The target was the delta subunit of a bacterial ATP synthase, a protein that helps join the enzyme's catalytic head to its peripheral stalk.

Target sequence: MAEKVTIARPYAKAAFEFAREHGALARWSDFLANASAIVTDDRVAKLLLSPRVMPADLVEVIAGVCADSSGESPDKSANETLDEPMSNFLETLAHNRRLALLPQVAAIFETLRADVENIADVQVTSAMVLDDVQRTRLRDALAKRLKREVRLHVDIDPSLIGGAIVRCGDFVIDGSLKARLQRLATELTH

The binder was a nanobody of 125 residues, with this starting sequence: QVQLQESGGGLVQAGGSLRLSCTTSGFTYKPYLISWFRQAPGEEREFVGAIIPGSGSTDYADSVKGRFTISRDNAKNTFYLQMNSLKTEDTAVYYCAALTFGRTPGGRVRPVEYWGQGTQVTVSS

This is the structural model for those sequences.
């Protein structure tokens, strides 16, 4: 158990650094989750142990399924072949007889990803300058609500007349009046 | 609708040969593994052998190795179990099974398994 994680860690770290450098963390998460599901199937696991089954045969299975995982649609994605870096990653594991470690690789990858993505960038457009106390209170309220460290980016837009607009991804609160800003702060702290 | 249809079972004398067929249809994702299993009365279902449809690679249980051969005809979506040098111990209902993948509502890949209805093989002494 612990030995598998130790052996898997270098592979997970290599995949993570590559995915992070290329802005592909979400795509690699999906790839590793699907590859992990394939190798944990009891029948595939038996094939991984068989001396008559070449590792390259199993790479073809994993790569084919992962390339076809464009969803439920019969029209398939624009790219039906697995990305070359992902194929190379599978080949590396296969050459080292470590395809069975894909579940550990996926788990470590998700841990590394959670650590990096634990900061939420929040855009605040305010009618008035927010003092340090107001910024700290808002940051702390958002951090509690989002369960993540928060980094505020504050812009001033006097055309709002009063209040603020808070945006984090798809999350938007439009509190263009002072009463609305106070309500927003209350909702986010609870 | 996914279907697996076994055929070719019957009565054969010990030392004889028989070929079973498993025709597959209705899969959204092509099966990645086709397996043969058998079950004698009062016994647990026993693995016989498997083929990876894409590569053609096969593996067999020790009890049938050298006597049984799995092959495919991808144009017909059909998989064969050629059984040679049959023994009375090979008497069983033979099943083909197909392992494929489907997706959960959340989009995750999961294995899905389909079974045929089985075909009886009886080896007389």
């Amino acid at each position: 158990m612990a030995e598998k994680v130790t052996i898997a860690r270098p592979y997970a770290k290599a995949a993570f650094e590559f995915a992070r450098e290329h802005g592909a963390l979400a795509r690699w998460s999906d790839f590793l989750a699907n590859a992990s599901a394939i190798v944990t199937d009891d029948r595939v696991a038996k094939l991984l142990l068989s001396p008559r089954v070449m590792p390259a045969d199993l790479v073809e299975v994993i790569a084919g399924v992962c390339a076809d995982s464009s969803g439920e649609s019969p029209d398939k994605s624009a790219n039906e072949t697995l990305d070359e870096p992902m194929s190379n990653f599978l080949e590396t594991l296969a050459h080292n007889r470590r395809l069975a470690l894909l579940p550990q690789v996926a788990a470590i990858f998700e841990t590394l990803r959670a650590d990096v993505e634990n900061i939420a960038d929040v855009q605040v457009t305010s009618a008035m300058v927010l003092d340090d106390v107001q910024r700290t209170r808002l940051r702390d309220a958002l951090a509690k609500r989002l369960k993540r460290e928060v980094r505020l980016h504050v812009d001033i837009d006097p055309s709002l007349i009063g209040g603020a607009i808070v945006r984090c991804g798809d999350f938007v609160i439009d509190g263009s009046l002072k009463a609305r800003l106070q309500r927003l702060a209350t909702e986010l702290t609870h | 609708q996914v279907q697996l249809q076994e055929s070719g079972g019957g009565l054969v004398q010990a030392g004889g040969s028989l070929r079973l067929s498993c025709t597959t249809s209705g899969f959204t994702y092509k099966p990645y593994l086709i397996s043969w299993f058998r079950q004698a009365p009062g016994e647990e279902r026993e693995f016989v052998g498997a083929i990876i449809p894409g590569s053609g690679s096969t593996d067999y249980a020790d009890s049938v190795k050298g006597r049984f051969t799995i092959s495919r005809d991808n144009a017909k979506n059909t998989f064969y179990l050629q059984m040679n040098s049959l023994k009375t111990e090979d008497t069983a209902v033979y099943y083909c099974a197909a392992l494929t993948f489907g997706r959960t509502p959340g989009g995750r890949v999961r294995p899905v398994e389909y079974w045929g209805q089985g075909t009886q093989v009886t080896v007389s002494s």

The site on the target comprised helical residues between Asp30 and Val65, together with loop residues including Asp41, Ser50 and Asp68. It mixed hydrophobic side chains, such as Ile38, Leu47 and Val61, with charged ones, such as Arg43 and Asp57.

Each mutant was compared with its parent, the best design up to that point. All structures and changes in binding were computed, not measured. Replacements always refer to the binder, and residues are numbered sequentially along each chain rather than by an antibody scheme.

## Mutant 1

Glu113Gln removed a negative charge from CDR3 of the starting design, which could not be placed reliably on the target. Predicted binding was weaker, and the replacement was dropped. The mutant's placement was also uncertain, so no contact could explain the result.

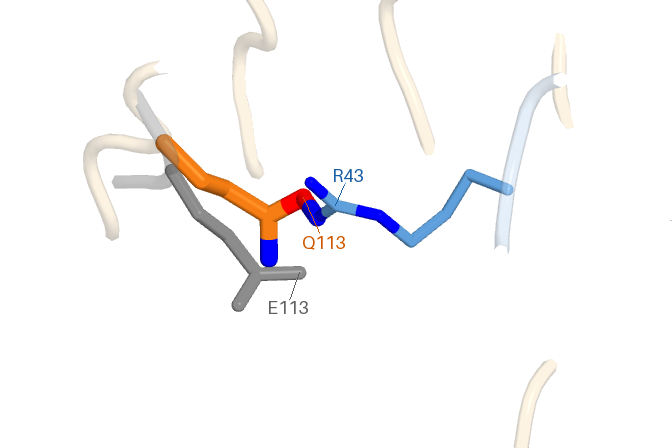
Glu113Gln is shown near target Arg43, with the old side chain in gray, the new one in orange and the target residue in blue. Only one of the repeated predictions is pictured each time, with dashes for its possible hydrogen bonds; the text follows the consensus of the predictions, so the two can differ.

## Mutant 2

Ile52Tyr + Val109Ser put an aromatic ring in CDR2 and a small polar residue in CDR3, at positions whose contacts were undefined. The pair weakened predicted binding and was not kept. No dependable pose emerged, and the two effects could not be separated.

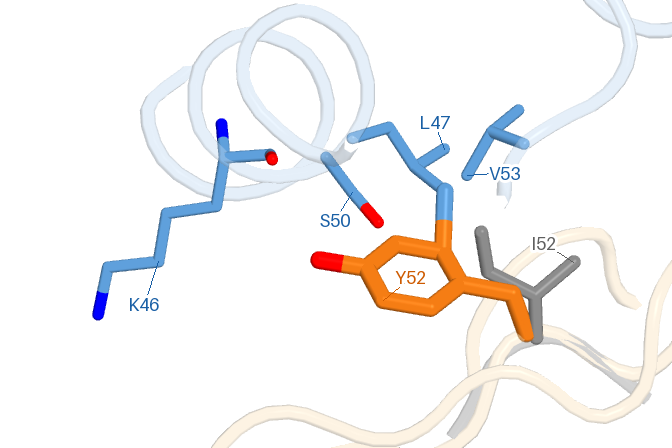
Ile52Tyr is shown with target Lys46, Leu47, Ser50 and Val53, with the old binder laid onto the new pose.

## Mutant 3

Tyr29Phe + Arg103Tyr removed a hydroxyl from CDR1 and a positive charge from CDR3, where neither original residue had an assignable partner. Binding was predicted to be weaker, leaving the parent unchanged. The modelled complex was too uncertain to suggest why.

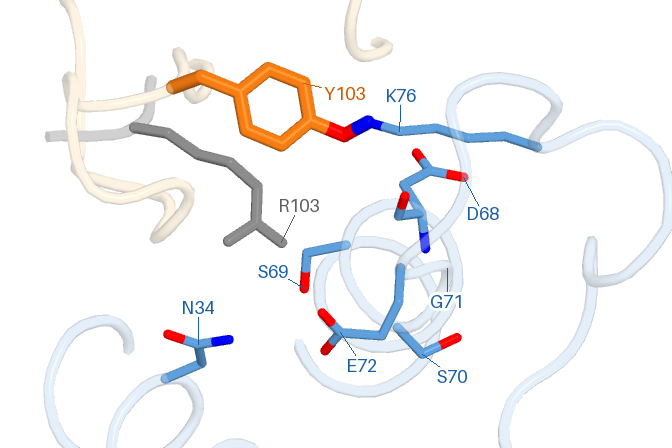
Arg103Tyr is shown with target residues including Asn34, Asp68, Ser69 and Glu72.

## Mutant 4

Val109Phe exchanged a small CDR3 side chain, still without defined contacts, for a bulky ring. Predicted binding weakened, and valine was retained. The ring may have been too large, but there was no trustworthy pose against which to check this.

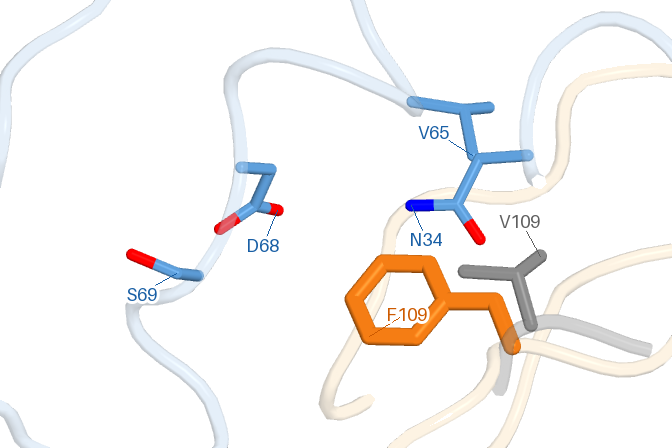
Val109Phe is shown with target Asn34, Val65, Asp68 and Ser69.

## Mutant 5

Tyr32Ile + Val109Leu replaced a CDR1 ring with a smaller aliphatic group and lengthened the CDR3 valine, neither of which had known contacts. Predicted binding was much stronger, and this mutant became the parent.

The binder now adopted a well-defined pose. Its Ile32 rested against target Val61, while its Leu109 lay against target Asn34, Ile38 and Val65 and formed a backbone hydrogen bond to that asparagine. Aliphatic side chains plausibly suited this largely hydrophobic surface, although neither replacement could be credited alone.

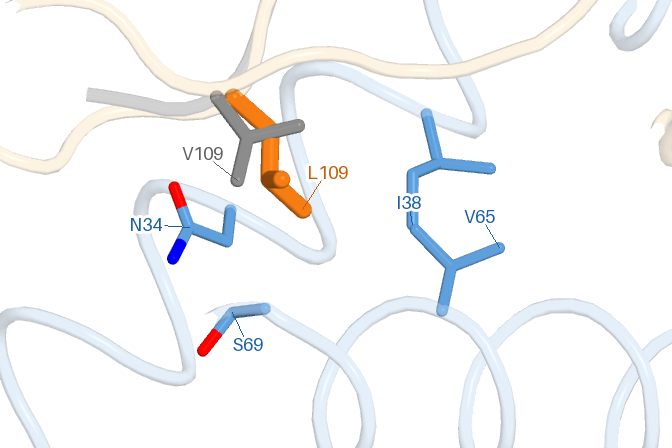
Val109Leu is shown with target Asn34, Ile38, Val65 and Ser69.

## Mutant 6

Pro111Asn + Glu113His altered a CDR3 proline that grazed target Asp41 and Arg43, and a glutamate that formed a salt bridge with the same arginine. The mutant was rejected, as predicted binding was much weaker.

Binder Asn111 and His113 made hydrogen bonds to target Asp41 and Arg43, respectively, and other CDR3 contacts appeared, but binder Arg108 lost its salt bridge to target Asp30. The new contacts may not have compensated for the lost charge pairing and the proline's rigidity.

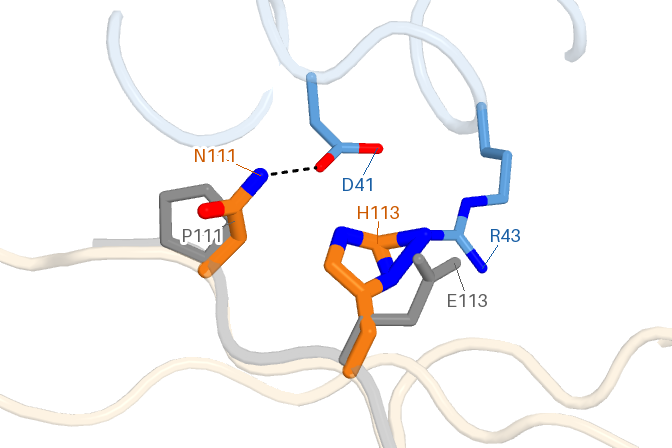
Pro111Asn + Glu113His is shown with target Asp41 and Arg43.

## Mutant 7

Leu99Ser + Leu109Ile changed two CDR3 leucines, the first in contact with target Arg43 and the second with target Asn34, Ile38 and Val65. Predicted binding fell sharply, so both leucines stayed.

Binder Ser99 scarcely reached the arginine, and Ile109 kept only its packing against the asparagine, without the backbone hydrogen bond. Binder Tyr29 gained contact with target Val65, but binder Arg108 left target Asp30 and Ala33. Poorer packing at either replaced position may have unsettled the loop.

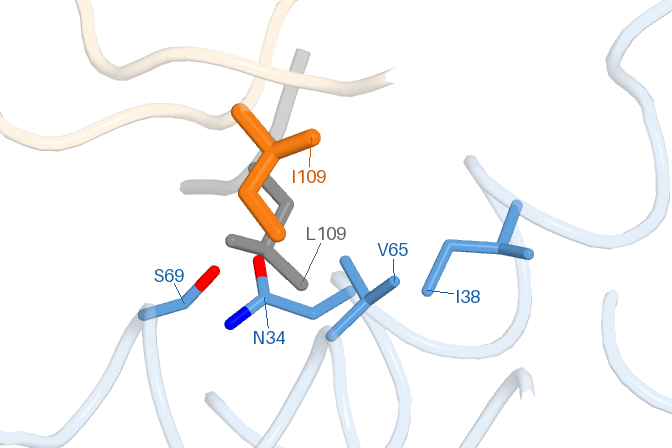
Leu109Ile is shown with target Asn34, Ile38, Val65 and Ser69.

## Mutant 8

Ile32Val + Glu113Gln shortened the side chain touching target Val61 and neutralized the one paired with target Arg43. Binding was predicted to be stronger, and both replacements were carried forward.

Binder Val32 still met the valine, Gln113 held the arginine through a hydrogen bond, and Phe101 gained contact with target Val44. The smaller residue at position 32 may have let the surfaces settle closer. Glu113Gln alone had been unfavorable in the starting design, so either its effect depended on context or Ile32Val outweighed it.

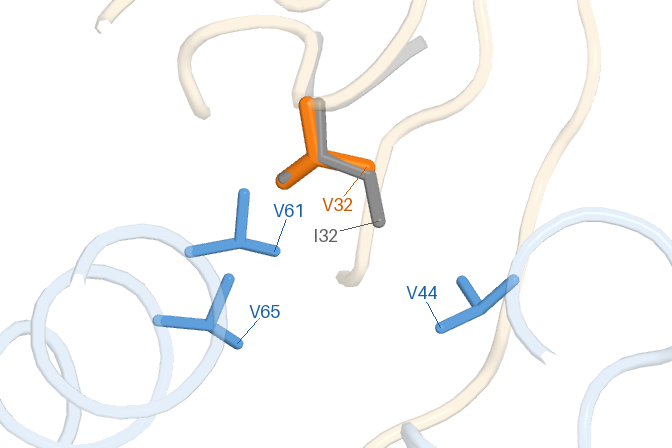
Ile32Val is shown with target Val44, Val61 and Val65.

## Mutant 9

Leu109Val restored the starting residue where leucine had contacted target Asn34, Ile38 and Val65. This strengthened predicted binding and gave a new parent.

Binder Val109 gave up target Ile38 but kept the other contacts, including the backbone hydrogen bond, and binder Arg108 added packing against target Asp30. The compact valine may have helped seat its neighbor. Leucine was thus dispensable here, which suggested that the gain in mutant 5 owed more to position 32.

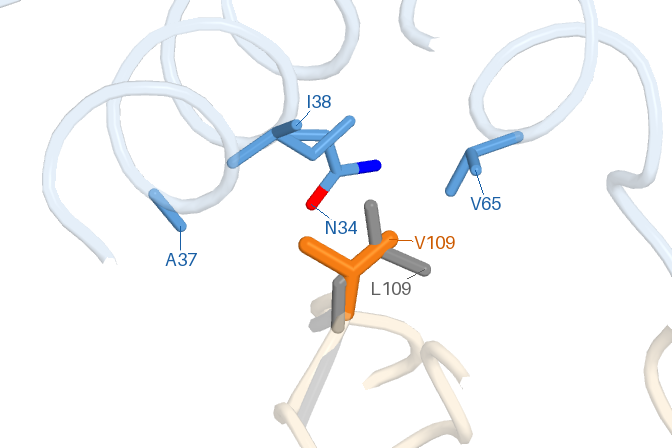
Leu109Val is shown with target Asn34, Ala37, Ile38 and Val65.

## Mutant 10

Gly54Ser + Arg110Val changed residues in CDR2 and CDR3 that had no persistent contact with the target. Predicted binding was essentially unchanged, and the parent was kept. Binder Ser54 only brushed target Glu60 and Val61, Val110 found no partner, and Phe101 lost contact with target Asp41. Both replaced positions appeared peripheral.

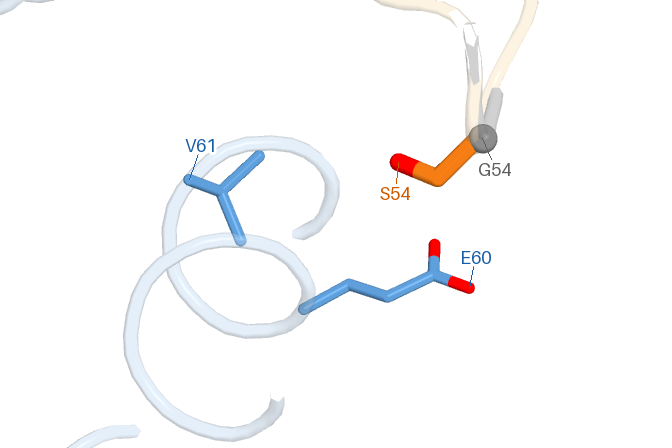
Gly54Ser is shown with target Glu60 and Val61.

## Mutant 11

Leu99Ile + Gly107Pro altered the leucine beside target Arg43 and a CDR3 glycine that lightly touched target Asn34. Much weaker predicted binding ruled the pair out.

Binder Ile99 contacted target Arg43 and Val44, while binder Pro107 met target Asp30 and made a backbone hydrogen bond to the asparagine. These added contacts did not explain the loss. Proline's restricted backbone or isoleucine's branching may have strained the loop.

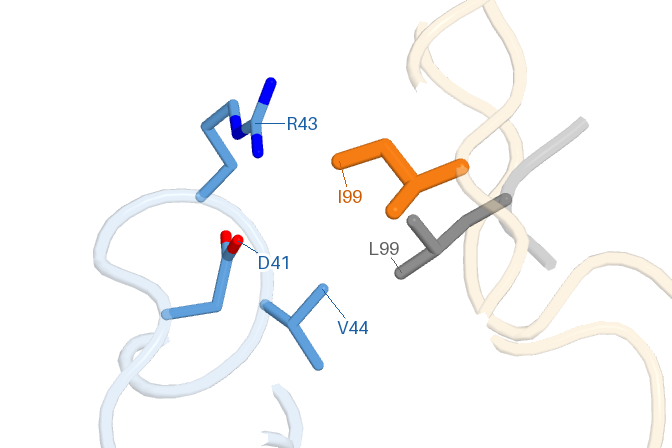
Leu99Ile is shown with target Asp41, Arg43 and Val44.

## Mutant 12

Asp59Val + Leu99Phe replaced a CDR2 residue hydrogen-bonded to target Ser50 and enlarged the one resting on target Arg43. Predicted binding was far weaker, and neither was adopted.

Binder Val59 had no stable contact, and although Phe99 reached target Arg43 and Val44, the pose shifted. Binder Tyr29 moved from target Asp68 to Gly64 and Val65, and binder Ser57 lost its hydrogen bond to target Asp57. Either the missing polar anchor or the larger ring could have displaced the binder.

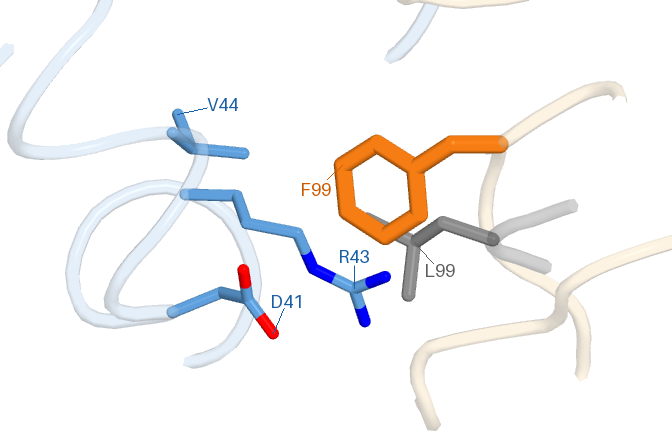
Leu99Phe is shown with target Asp41, Arg43 and Val44.

## Mutant 13

Tyr29Phe + Lys30Arg made conservative changes in CDR1, where the tyrosine lay against target Asp68 and the lysine had no regular partner. Predicted binding stayed about level, so the parent remained. Binder Phe29 only skimmed the aspartate and Arg30 made no lasting contact, suggesting that the tyrosine's hydroxyl contributed little in this background.

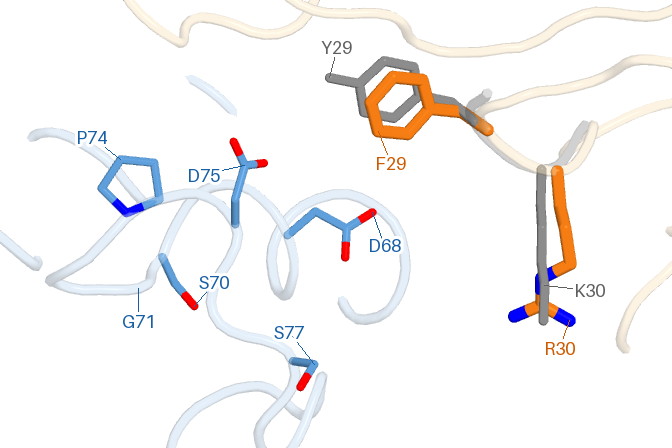
Tyr29Phe + Lys30Arg is shown with target residues including Asp68, Ser70 and Asp75.

## Mutant 14

Thr28Arg + Arg103Tyr changed a CDR1 threonine without stable contacts and an arginine hydrogen-bonded to the backbone of target Val65 and Asp68. The mutant had weaker predicted binding and was set aside.

Binder Arg28 found no partner, while Tyr103 bonded to the backbone of target Val65 and Ser69 and lay against target Asp68 and Ser69. Despite gains elsewhere, binder Val109 lost contact with target Val65. Arginine's flexible hydrogen-bond donors may have suited this stretch of backbone better, though its role was not isolated.

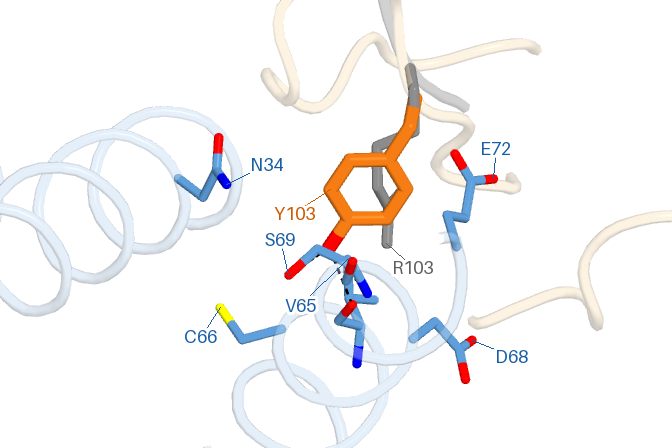
Arg103Tyr is shown with target residues including Val65, Asp68 and Ser69.

## Mutant 15

Phe27Asn + Arg108Lys replaced a CDR1 ring with no sustained target contact and the arginine that lay against target Asp30 and Ala33, forming a salt bridge with the former. Predicted binding dropped steeply, and the parent was retained.

Binder Lys108 merely grazed target Asn34, suggesting that positive charge could not substitute for arginine's reach and flat guanidinium group. Losing the phenylalanine may also have disturbed the fold of CDR1.

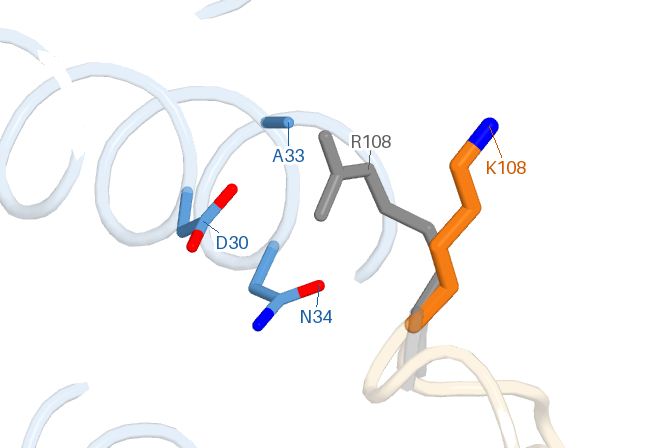
Arg108Lys is shown with target Asp30, Ala33 and Asn34.

## Mutant 16

Arg108Thr alone put a short, neutral residue in place of the arginine that engaged target Asp30 and Ala33. Predicted binding was much weaker, and the replacement was discarded. The binder could no longer be placed reliably, consistent with this arginine anchoring CDR3.

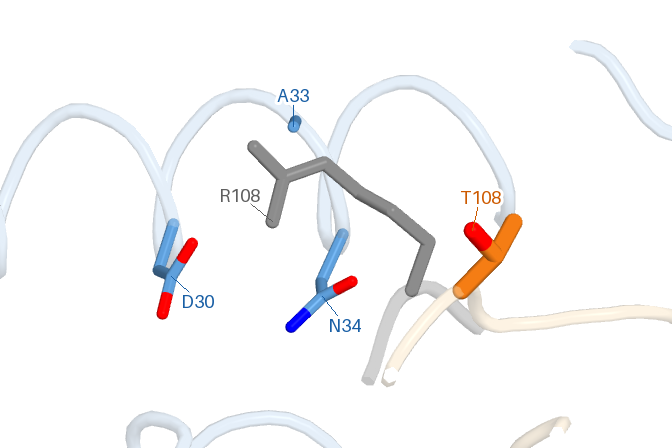
Arg108Thr is shown with target Asp30, Ala33 and Asn34.

## The best design and its interface

Mutant 9 was the best design overall. It differed from the start only by Tyr32Val + Glu113Gln, yet had much stronger predicted binding and a well-defined modelled interface.

Final sequence: QVQLQESGGGLVQAGGSLRLSCTTSGFTYKPVLISWFRQAPGEEREFVGAIIPGSGSTDYADSVKGRFTISRDNAKNTFYLQMNSLKTEDTAVYYCAALTFGRTPGGRVRPVQYWGQGTQVTVSS

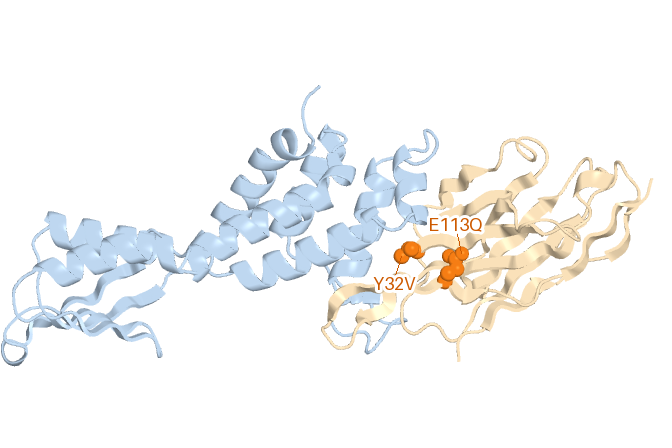
The final complex is shown with the target in pale blue, the binder in pale orange and the side chains that differ from the start as orange spheres.

The predictions favored a binder that covered the target's helices with hydrophobic side chains of suitable size. Compact valines served best at binder positions 32 and 109, the first facing target Val61 and the second target Asn34 and Val65. Binder Phe101 lay across target Ile38, Asp41, Val44 and Val65, and binder Leu33 and Ile52 covered target Leu47, although these three were not tested individually.

Among polar contacts, the clearest preference was for arginine at binder position 108, paired with target Asp30. Evidence from double replacements also favored keeping binder Arg103 against the target backbone, binder Asp59 beside target Ser50, and binder Leu99 against target Arg43. Neutral Gln113 on the binder was an adequate partner for that arginine.

The predictions argued against shortening binder Arg108 and, less certainly, against aromatic residues at positions 32 and 109. They also disfavored every mutant that replaced binder Leu99 or added or removed a CDR3 proline, even when new contacts formed.